Interviewer: The site's most distinctive residue is a loop tyrosine, lying among acidic neighbors and near a helix. It belongs to a DUF6894 family protein from Methylobacterium, and our sequence may be just one domain.

The target reads: MPRFFIDTDDGRMTVTDEDGYELANVRAARDLAVRALCEMTQGDPGPADRRALSARVRSADGRTLYSVALTLTGEWWTAPHAA

The starting nanobody reads: QVQLQESGGGLVQAGGSLRLSCAASGNTSSINNMGWYRQAPGKERELVASITPGGITGYADSVKGRFTISRDNAKNTVYLQMNSLKPEDTAVYYCAASKTFRFPLHSIREEDFDYWGQGTQVTVSS

Folding the sequences together gives this model.
Amino acid sequence: MPRFFIDTDDGRMTVTDEDGYELANVRAARDLAVRALCEMTQGDPGPADRRALSARVRSADGRTLYSVALTLTGEWWTAPHAA
Amino acid sequence: QVQLQESGGGLVQAGGSLRLSCAASGNTSSINNMGWYRQAPGKERELVASITPGGITGYADSVKGRFTISRDNAKNTVYLQMNSLKPEDTAVYYCAASKTFRFPLHSIREEDFDYWGQGTQVTVSS
């Protein structure tokens, strides 16, 4: 099986994949990267109204084969301290 | 906060199988990644396998194809199915859990795990 490397960035930490995953093809690697991004959205939303998460699929020779991002953009239509 | 309790360890002949379980209790809503570490006598503790809440898995090269990690989020339990056991697999196996999601799984460091079990002995005789 070919080996693919999936780097991630959650806005606070960038992680470079040095070991990689043996996957059937680049589509499998893309699907894994997207699944991982979706899981990164779980948990504490944090205070910011903008958040960006990203992943990058690299081949064994270091070429970028796929990139994907999720962006949260929120907008208040009332005062956040309304009480 | 969170308590982890391993079970399923024991003595087994080489080539045999064991299934480890780790049940989490307490504030389990704070758990993200879970994993198994092992420590053989005189050696450093090493990651064996880890799993995300959504079921993405990672394995040490020494156990790939022989061990399978899984989890049941409803029961807050993680499992390690160990097949084709070798004497080199003899160790105390520890369950670990983190509060923070980490990916890729092999980039997770031991200090990234917040909760640890007491360990269960696995002995593989030749």

How do they meet?

Designer: That tyrosine is target Y21, numbering sequentially along each chain rather than by an antibody scheme. The binder's CDR3 lies against it, with F103 also reaching target strand residues I6 and T8 and helix residues L32 and A36. CDR2 meets the helix around R35 and E39. All structures and effects on binding here are computed, not measured.

Interviewer: The opening round is F101Y, in CDR3. What happens?

Designer: It is predicted to bind better. Both rings rest against target E39 and M40, but tyrosine adds a hydrogen bond to E39. Its hydroxyl probably supplies a polar partner without sacrificing packing. This becomes the parent, the best design so far, on which we build.

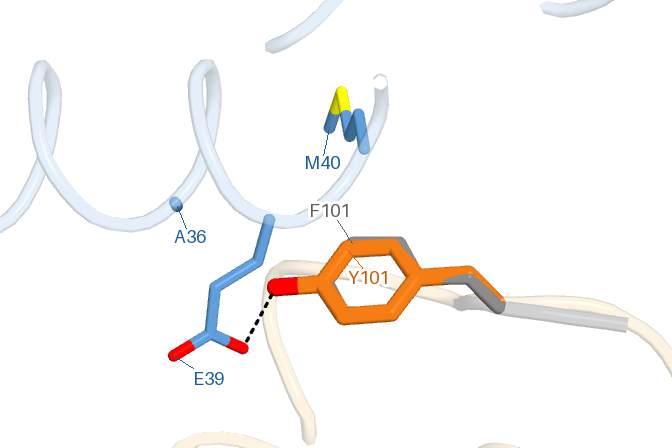
F101Y beside target A36, E39 and M40, with the old side chain gray, the new one orange and target residues blue. Each close-up shows one of several predicted models, with close polar atoms joined by dashes; the text counts only contacts that most of the models share.

Interviewer: What about Y101F with S107R, both in CDR3?

Designer: Predicted affinity is far lower. The parent's Y101 bonds to target E39 and its S107 grazes target V15, but the variant cannot be placed reliably. Since F101 merely restores the starting residue, the bulky, charged arginine is the likelier source of so large a drop. The parent stays.

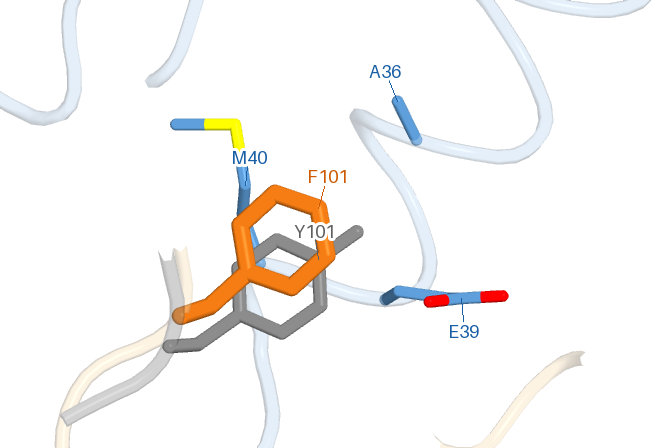
Y101F near target A36, E39 and M40.

Interviewer: And L105P with F113W, also in CDR3?

Designer: The pair is predicted to strengthen binding greatly. L105 makes a backbone hydrogen bond to target Y21, whereas proline only brushes it. Binder T57 gains a backbone bond to Y21, and binder P104 leaves target V15. Neither residue at 113 touches the target consistently. Proline may stiffen the loop usefully, but the two effects cannot be separated. Both replacements enter the parent.

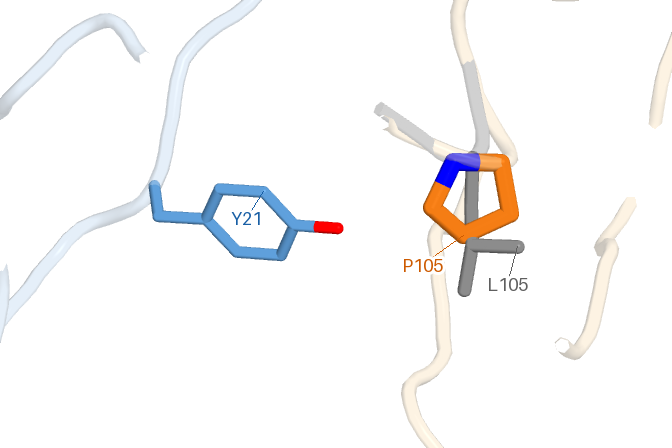
L105P beside target Y21.

Interviewer: How does Y101R fare?

Designer: The calculation disfavors it. Arginine trades the hydrogen bond to target E39 for a salt bridge and lies against target M40 and Q42. Binder D61 also gains a salt bridge to target R3. Those contacts look attractive, so they do not explain the loss; perhaps a rigid ring fits here better than a flexible chain. Y101 stays.

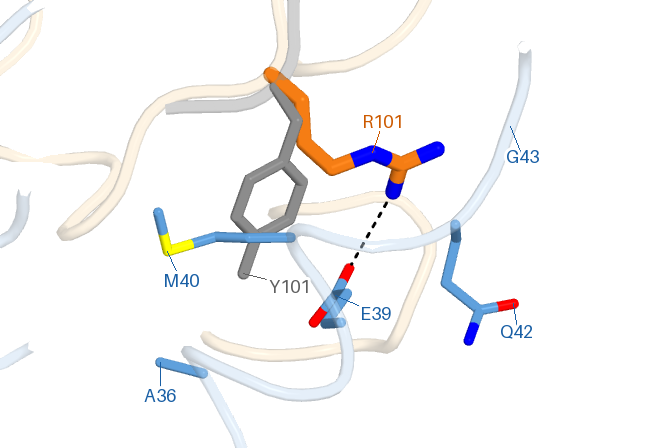
Y101R among target A36, E39, M40, Q42 and G43.

Interviewer: What does T57Y do in CDR2?

Designer: It is predicted to bind worse. Either residue makes a backbone hydrogen bond to target Y21, and the larger ring finds no new partner. The contacts leave the decline unexplained, and we keep threonine.

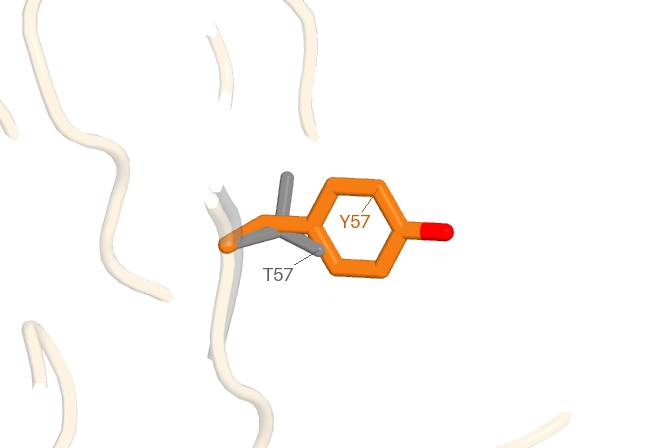
T57Y, with no target residue close enough to be drawn.

Interviewer: Back in CDR3, what about P104L?

Designer: Predicted binding weakens sharply. Proline nestles against target D17 and Y21, while the leucine variant has no dependable binding arrangement. Leucine is also nonpolar, so what is missing may be proline's compact shape or its restraint on the backbone. The parent is unchanged.

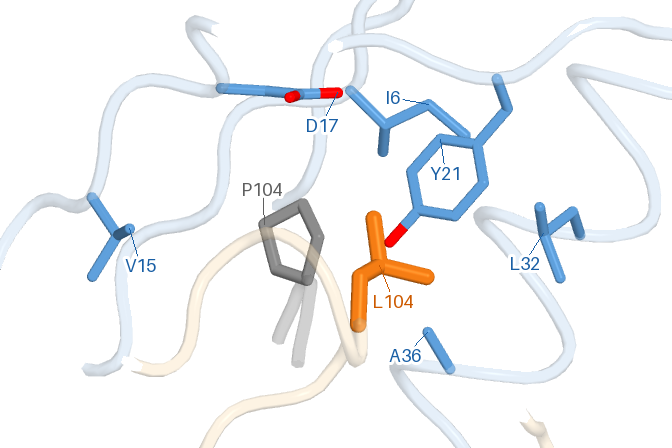
P104L near target I6, V15, D17, Y21, L32 and A36.

Interviewer: Suppose G54W in CDR2 comes with Y101A?

Designer: Predicted affinity is lower. Tryptophan keeps glycine's backbone bond to target R35, adds one to E39, and spreads over target R35, C38 and E39. Alanine retains contact with target M40 but gives up E39, as does binder I56. The new surface may not repay the lost tyrosine, though neither replacement is isolated. Neither is kept.

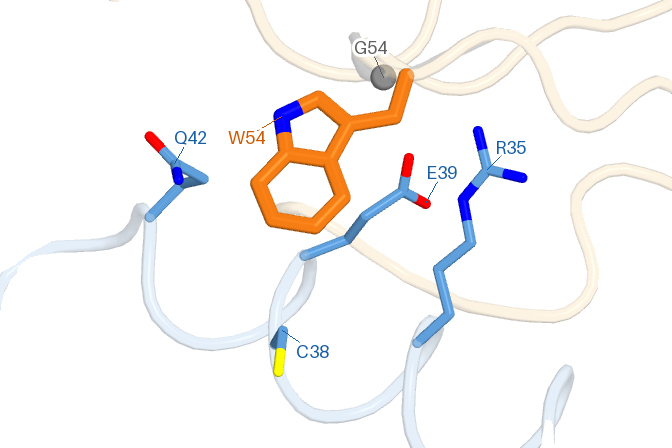
G54W beside target R35, C38, E39 and Q42.

Interviewer: And I56T in CDR2 with H106S in CDR3?

Designer: That combination is predicted to weaken binding. I56 covers target L32, R35 and E39, while threonine touches Y21 instead. H106 hydrogen-bonds to target D17 and lies along D19, G20 and Y21; serine scarcely reaches D19. Binder T52 and T57 lose their hydrogen bonds too, though binder R102 gains a salt bridge to target D10. Both smaller side chains give up coverage, so either could be responsible. The parent stands.

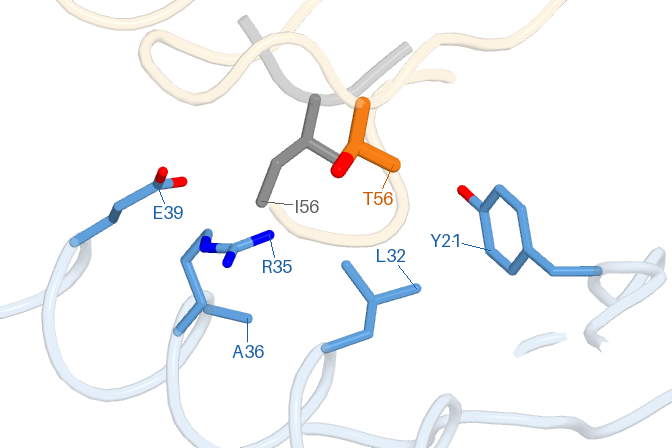
I56T near target Y21, L32, R35, A36 and E39.

Interviewer: What comes of P105Y with H106K?

Designer: They are strongly disfavored by the calculation. Tyrosine, like proline, only skims target Y21. Lysine might seem suited to the target's acidic loop, yet it loses histidine's bond to D17 and its close fit, hardly touching D19. Binder T57 also lets go of Y21. Lost fit and altered loop shape could both contribute, and neither replacement carries forward.

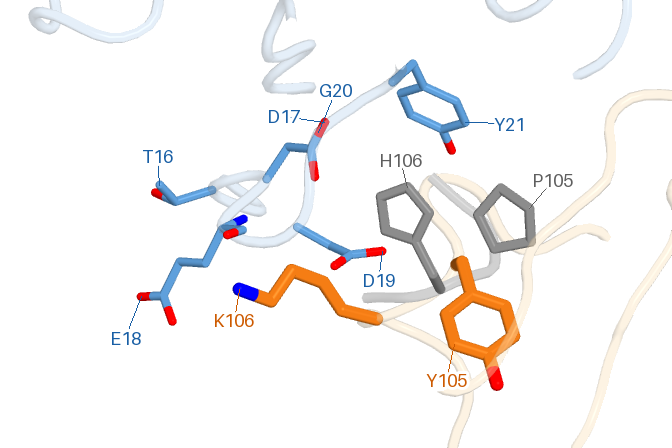
H106K and P105Y beside target T16, D17, E18, D19, G20 and Y21.

Interviewer: How about P104Y?

Designer: It is predicted to bind much worse. Proline's contacts with target D17 and Y21 give way to an uncertain placement. As with leucine, a larger side chain may crowd the spot while freeing the backbone. P104 remains.

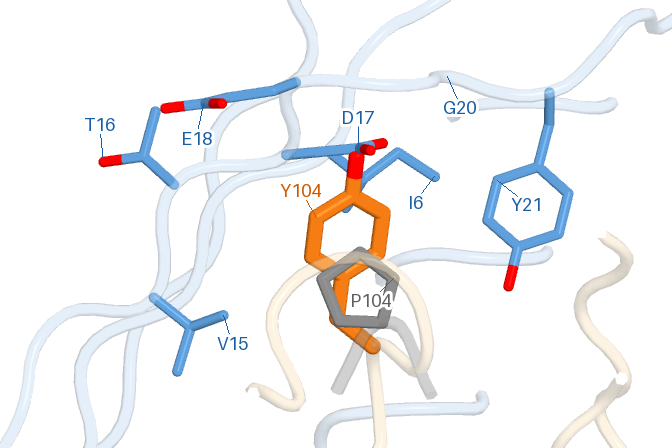
P104Y laid onto the parent's pose, near target I6, V15, T16, D17, E18, G20 and Y21.

Interviewer: And F103E, next door?

Designer: Predicted affinity falls steeply. Phenylalanine sits among target I6, T8, Y21, L32 and A36, with a backbone hydrogen bond to T8. With glutamate, no trustworthy complex emerges. Burying a charge in this largely nonpolar patch would mean stripping away its water with little in return, a plausible reason for the loss. F103 stays.

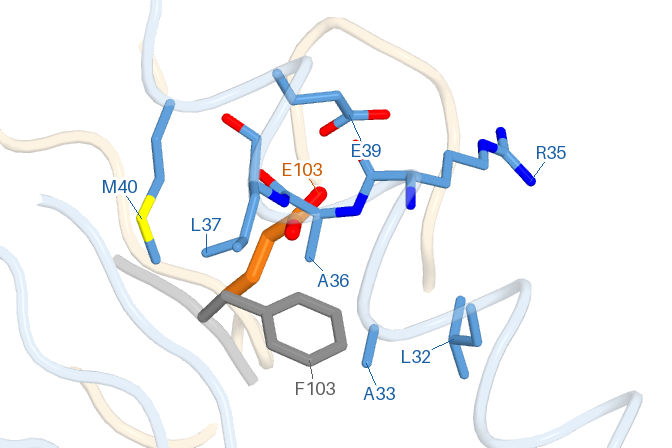
F103E laid onto the parent's pose, near target L32, A33, R35, A36, L37, E39 and M40.

Interviewer: What does R102I bring to CDR3?

Designer: The calculation favors it. Arginine leans on target M13, whereas isoleucine contacts both M13 and V15. A branched hydrocarbon probably matches these greasy loop residues better than a long, charged chain. I102 joins the parent.

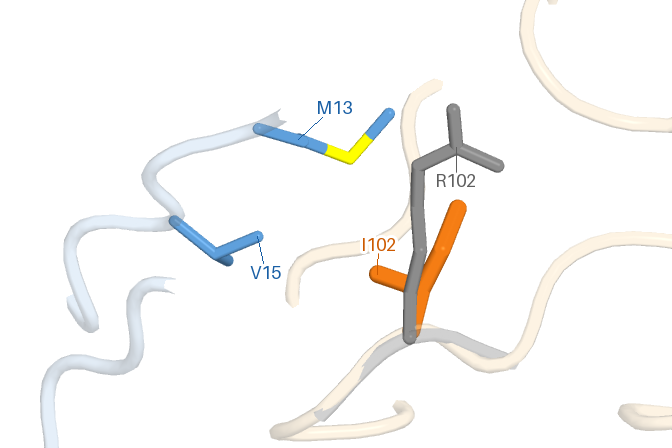
R102I beside target M13 and V15.

Interviewer: What about G55Y, in CDR2?

Designer: Predicted binding is essentially unchanged. Glycine lightly touches target R35 and E39, and tyrosine only grazes R35. The ring appears tolerated but has little to do, so the parent keeps glycine.

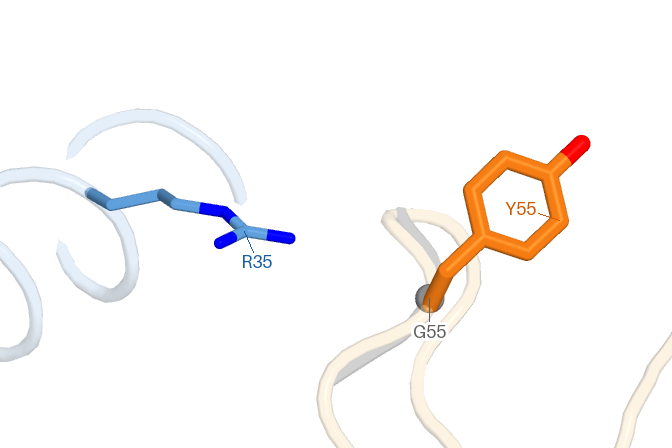
G55Y near target R35.

Interviewer: And Y101L?

Designer: Leucine is predicted to bind worse. It still rests against target E39 and M40, but the side-chain hydrogen bond to E39 disappears, and binder I56 loses that residue too. Binder G54 gains a backbone bond there, apparently not enough. Taken with phenylalanine and arginine, this suggests the position prefers a ring and a hydroxyl together. We retain Y101.

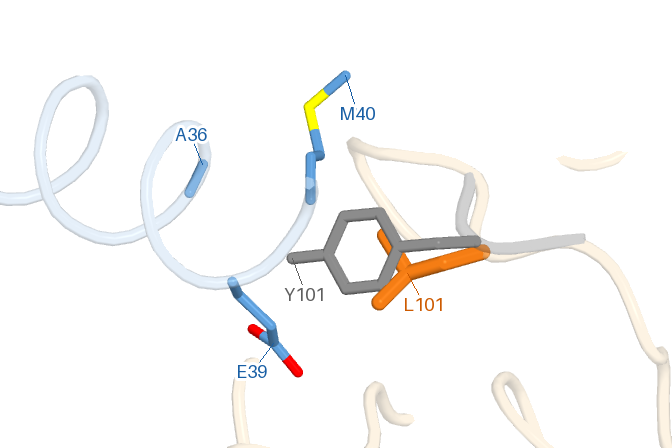
Y101L beside target A36, E39 and M40.

Interviewer: How does P105D turn out?

Designer: It is predicted to weaken binding severely. Proline has only glancing contact with target Y21, yet the aspartate variant has no reliable placement. It may both loosen the loop and bring negative charge near target D17 and D19. A residue can evidently matter while touching little. P105 is kept.

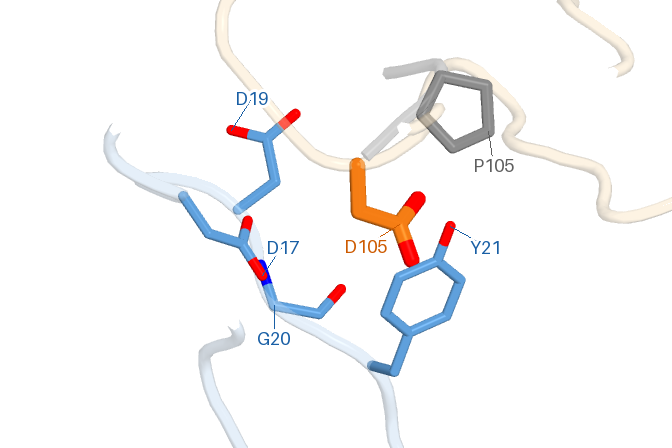
P105D laid onto the parent's pose, near target D17, D19, G20 and Y21.

Interviewer: What about P53V in CDR2 with P104S?

Designer: Predicted affinity is much lower. In the parent, P53 skims target E39 and P104 fits against target D17 and Y21; the variant's contacts are too uncertain to describe. Serine is small, so trouble at 104 could reflect the missing proline ring rather than crowding alone, but P53V clouds that inference. Both prolines remain.

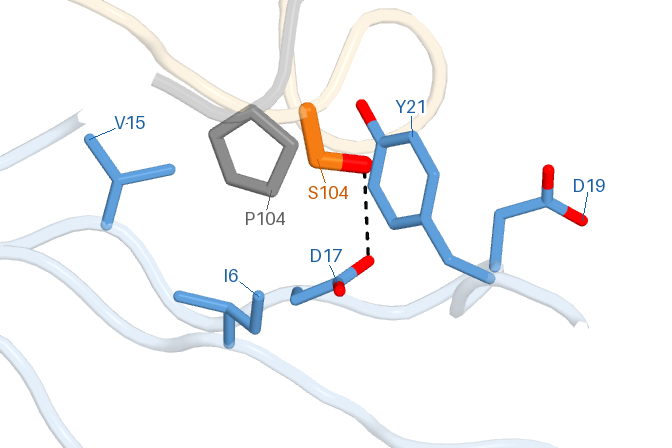
P104S near target I6, V15, D17, D19 and Y21.

Interviewer: And I56Q?

Designer: This replacement is disfavored by the calculation. Of isoleucine's contacts with target L32, R35 and E39, glutamine keeps only L32. Binder T52 and G54 also lose their hydrogen bonds to the helix, although framework K64 gains a salt bridge to target D19. Isoleucine's nonpolar bulk probably helps seat CDR2, which agrees with the earlier threonine variant. I56 stays.

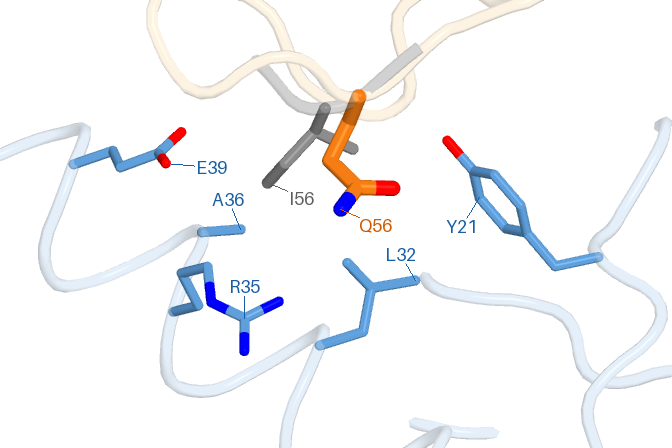
I56Q near target Y21, L32, R35, A36 and E39.

Interviewer: What happens with G54N and I102A?

Designer: Together they are predicted to bind worse. Asparagine keeps the backbone bond to target R35 and adds hydrogen bonds to target E39 and Q42. Alanine, however, hardly reaches target M13 and V15, and binder I56 loses E39. The missing nonpolar contact may outweigh the polar gains, but the blame cannot be assigned to one replacement. The parent holds.

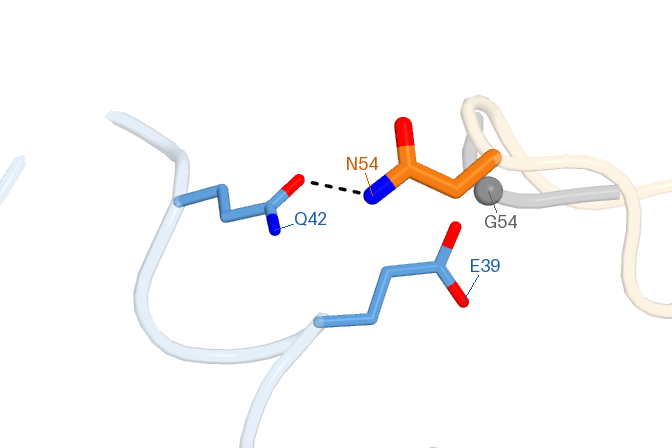
G54N beside target E39 and Q42.

Interviewer: Which design comes out best overall?

Designer: The one carrying F101Y, R102I, L105P and F113W. It is predicted to bind far better than the start, with a confidently modelled interface.

Its sequence is: QVQLQESGGGLVQAGGSLRLSCAASGNTSSINNMGWYRQAPGKERELVASITPGGITGYADSVKGRFTISRDNAKNTVYLQMNSLKPEDTAVYYCAASKTYIFPPHSIREEDWDYWGQGTQVTVSS

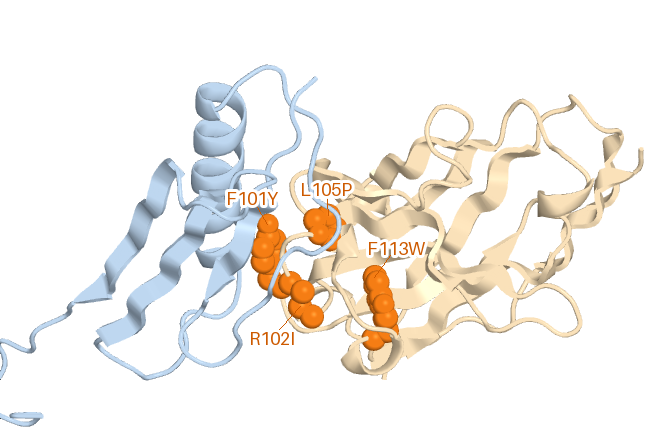
The final complex, with the target pale blue, the binder pale orange and side chains that differ from the start as orange spheres.

Interviewer: So what does this target want from a binder?

Designer: The predictions favor nonpolar coverage bordered by well-placed hydrogen bonds. In CDR3, that means phenylalanine at 103 against target I6, T8, L32 and A36, a branched hydrophobe at 102 for target M13 and V15, and tyrosine at 101 for target E39 and M40. They favor prolines at 104 and 105, probably for loop shape, and retain histidine at 106 against the target's acidic loop, though it is never varied alone. The contribution of binder W113 is unresolved.

In CDR2, they favor isoleucine at 56 against the target helix, supported by hydrogen bonds from binder T52 to target E39, G54 to R35 and T57 to Y21. They argue against negative charge at binder 103 or 105, replacing P104, and a polar side chain at 56. Extra bulk at 55 or 57 brings no predicted gain, and new salt bridges or hydrogen bonds do not rescue the variants that give up a close fit.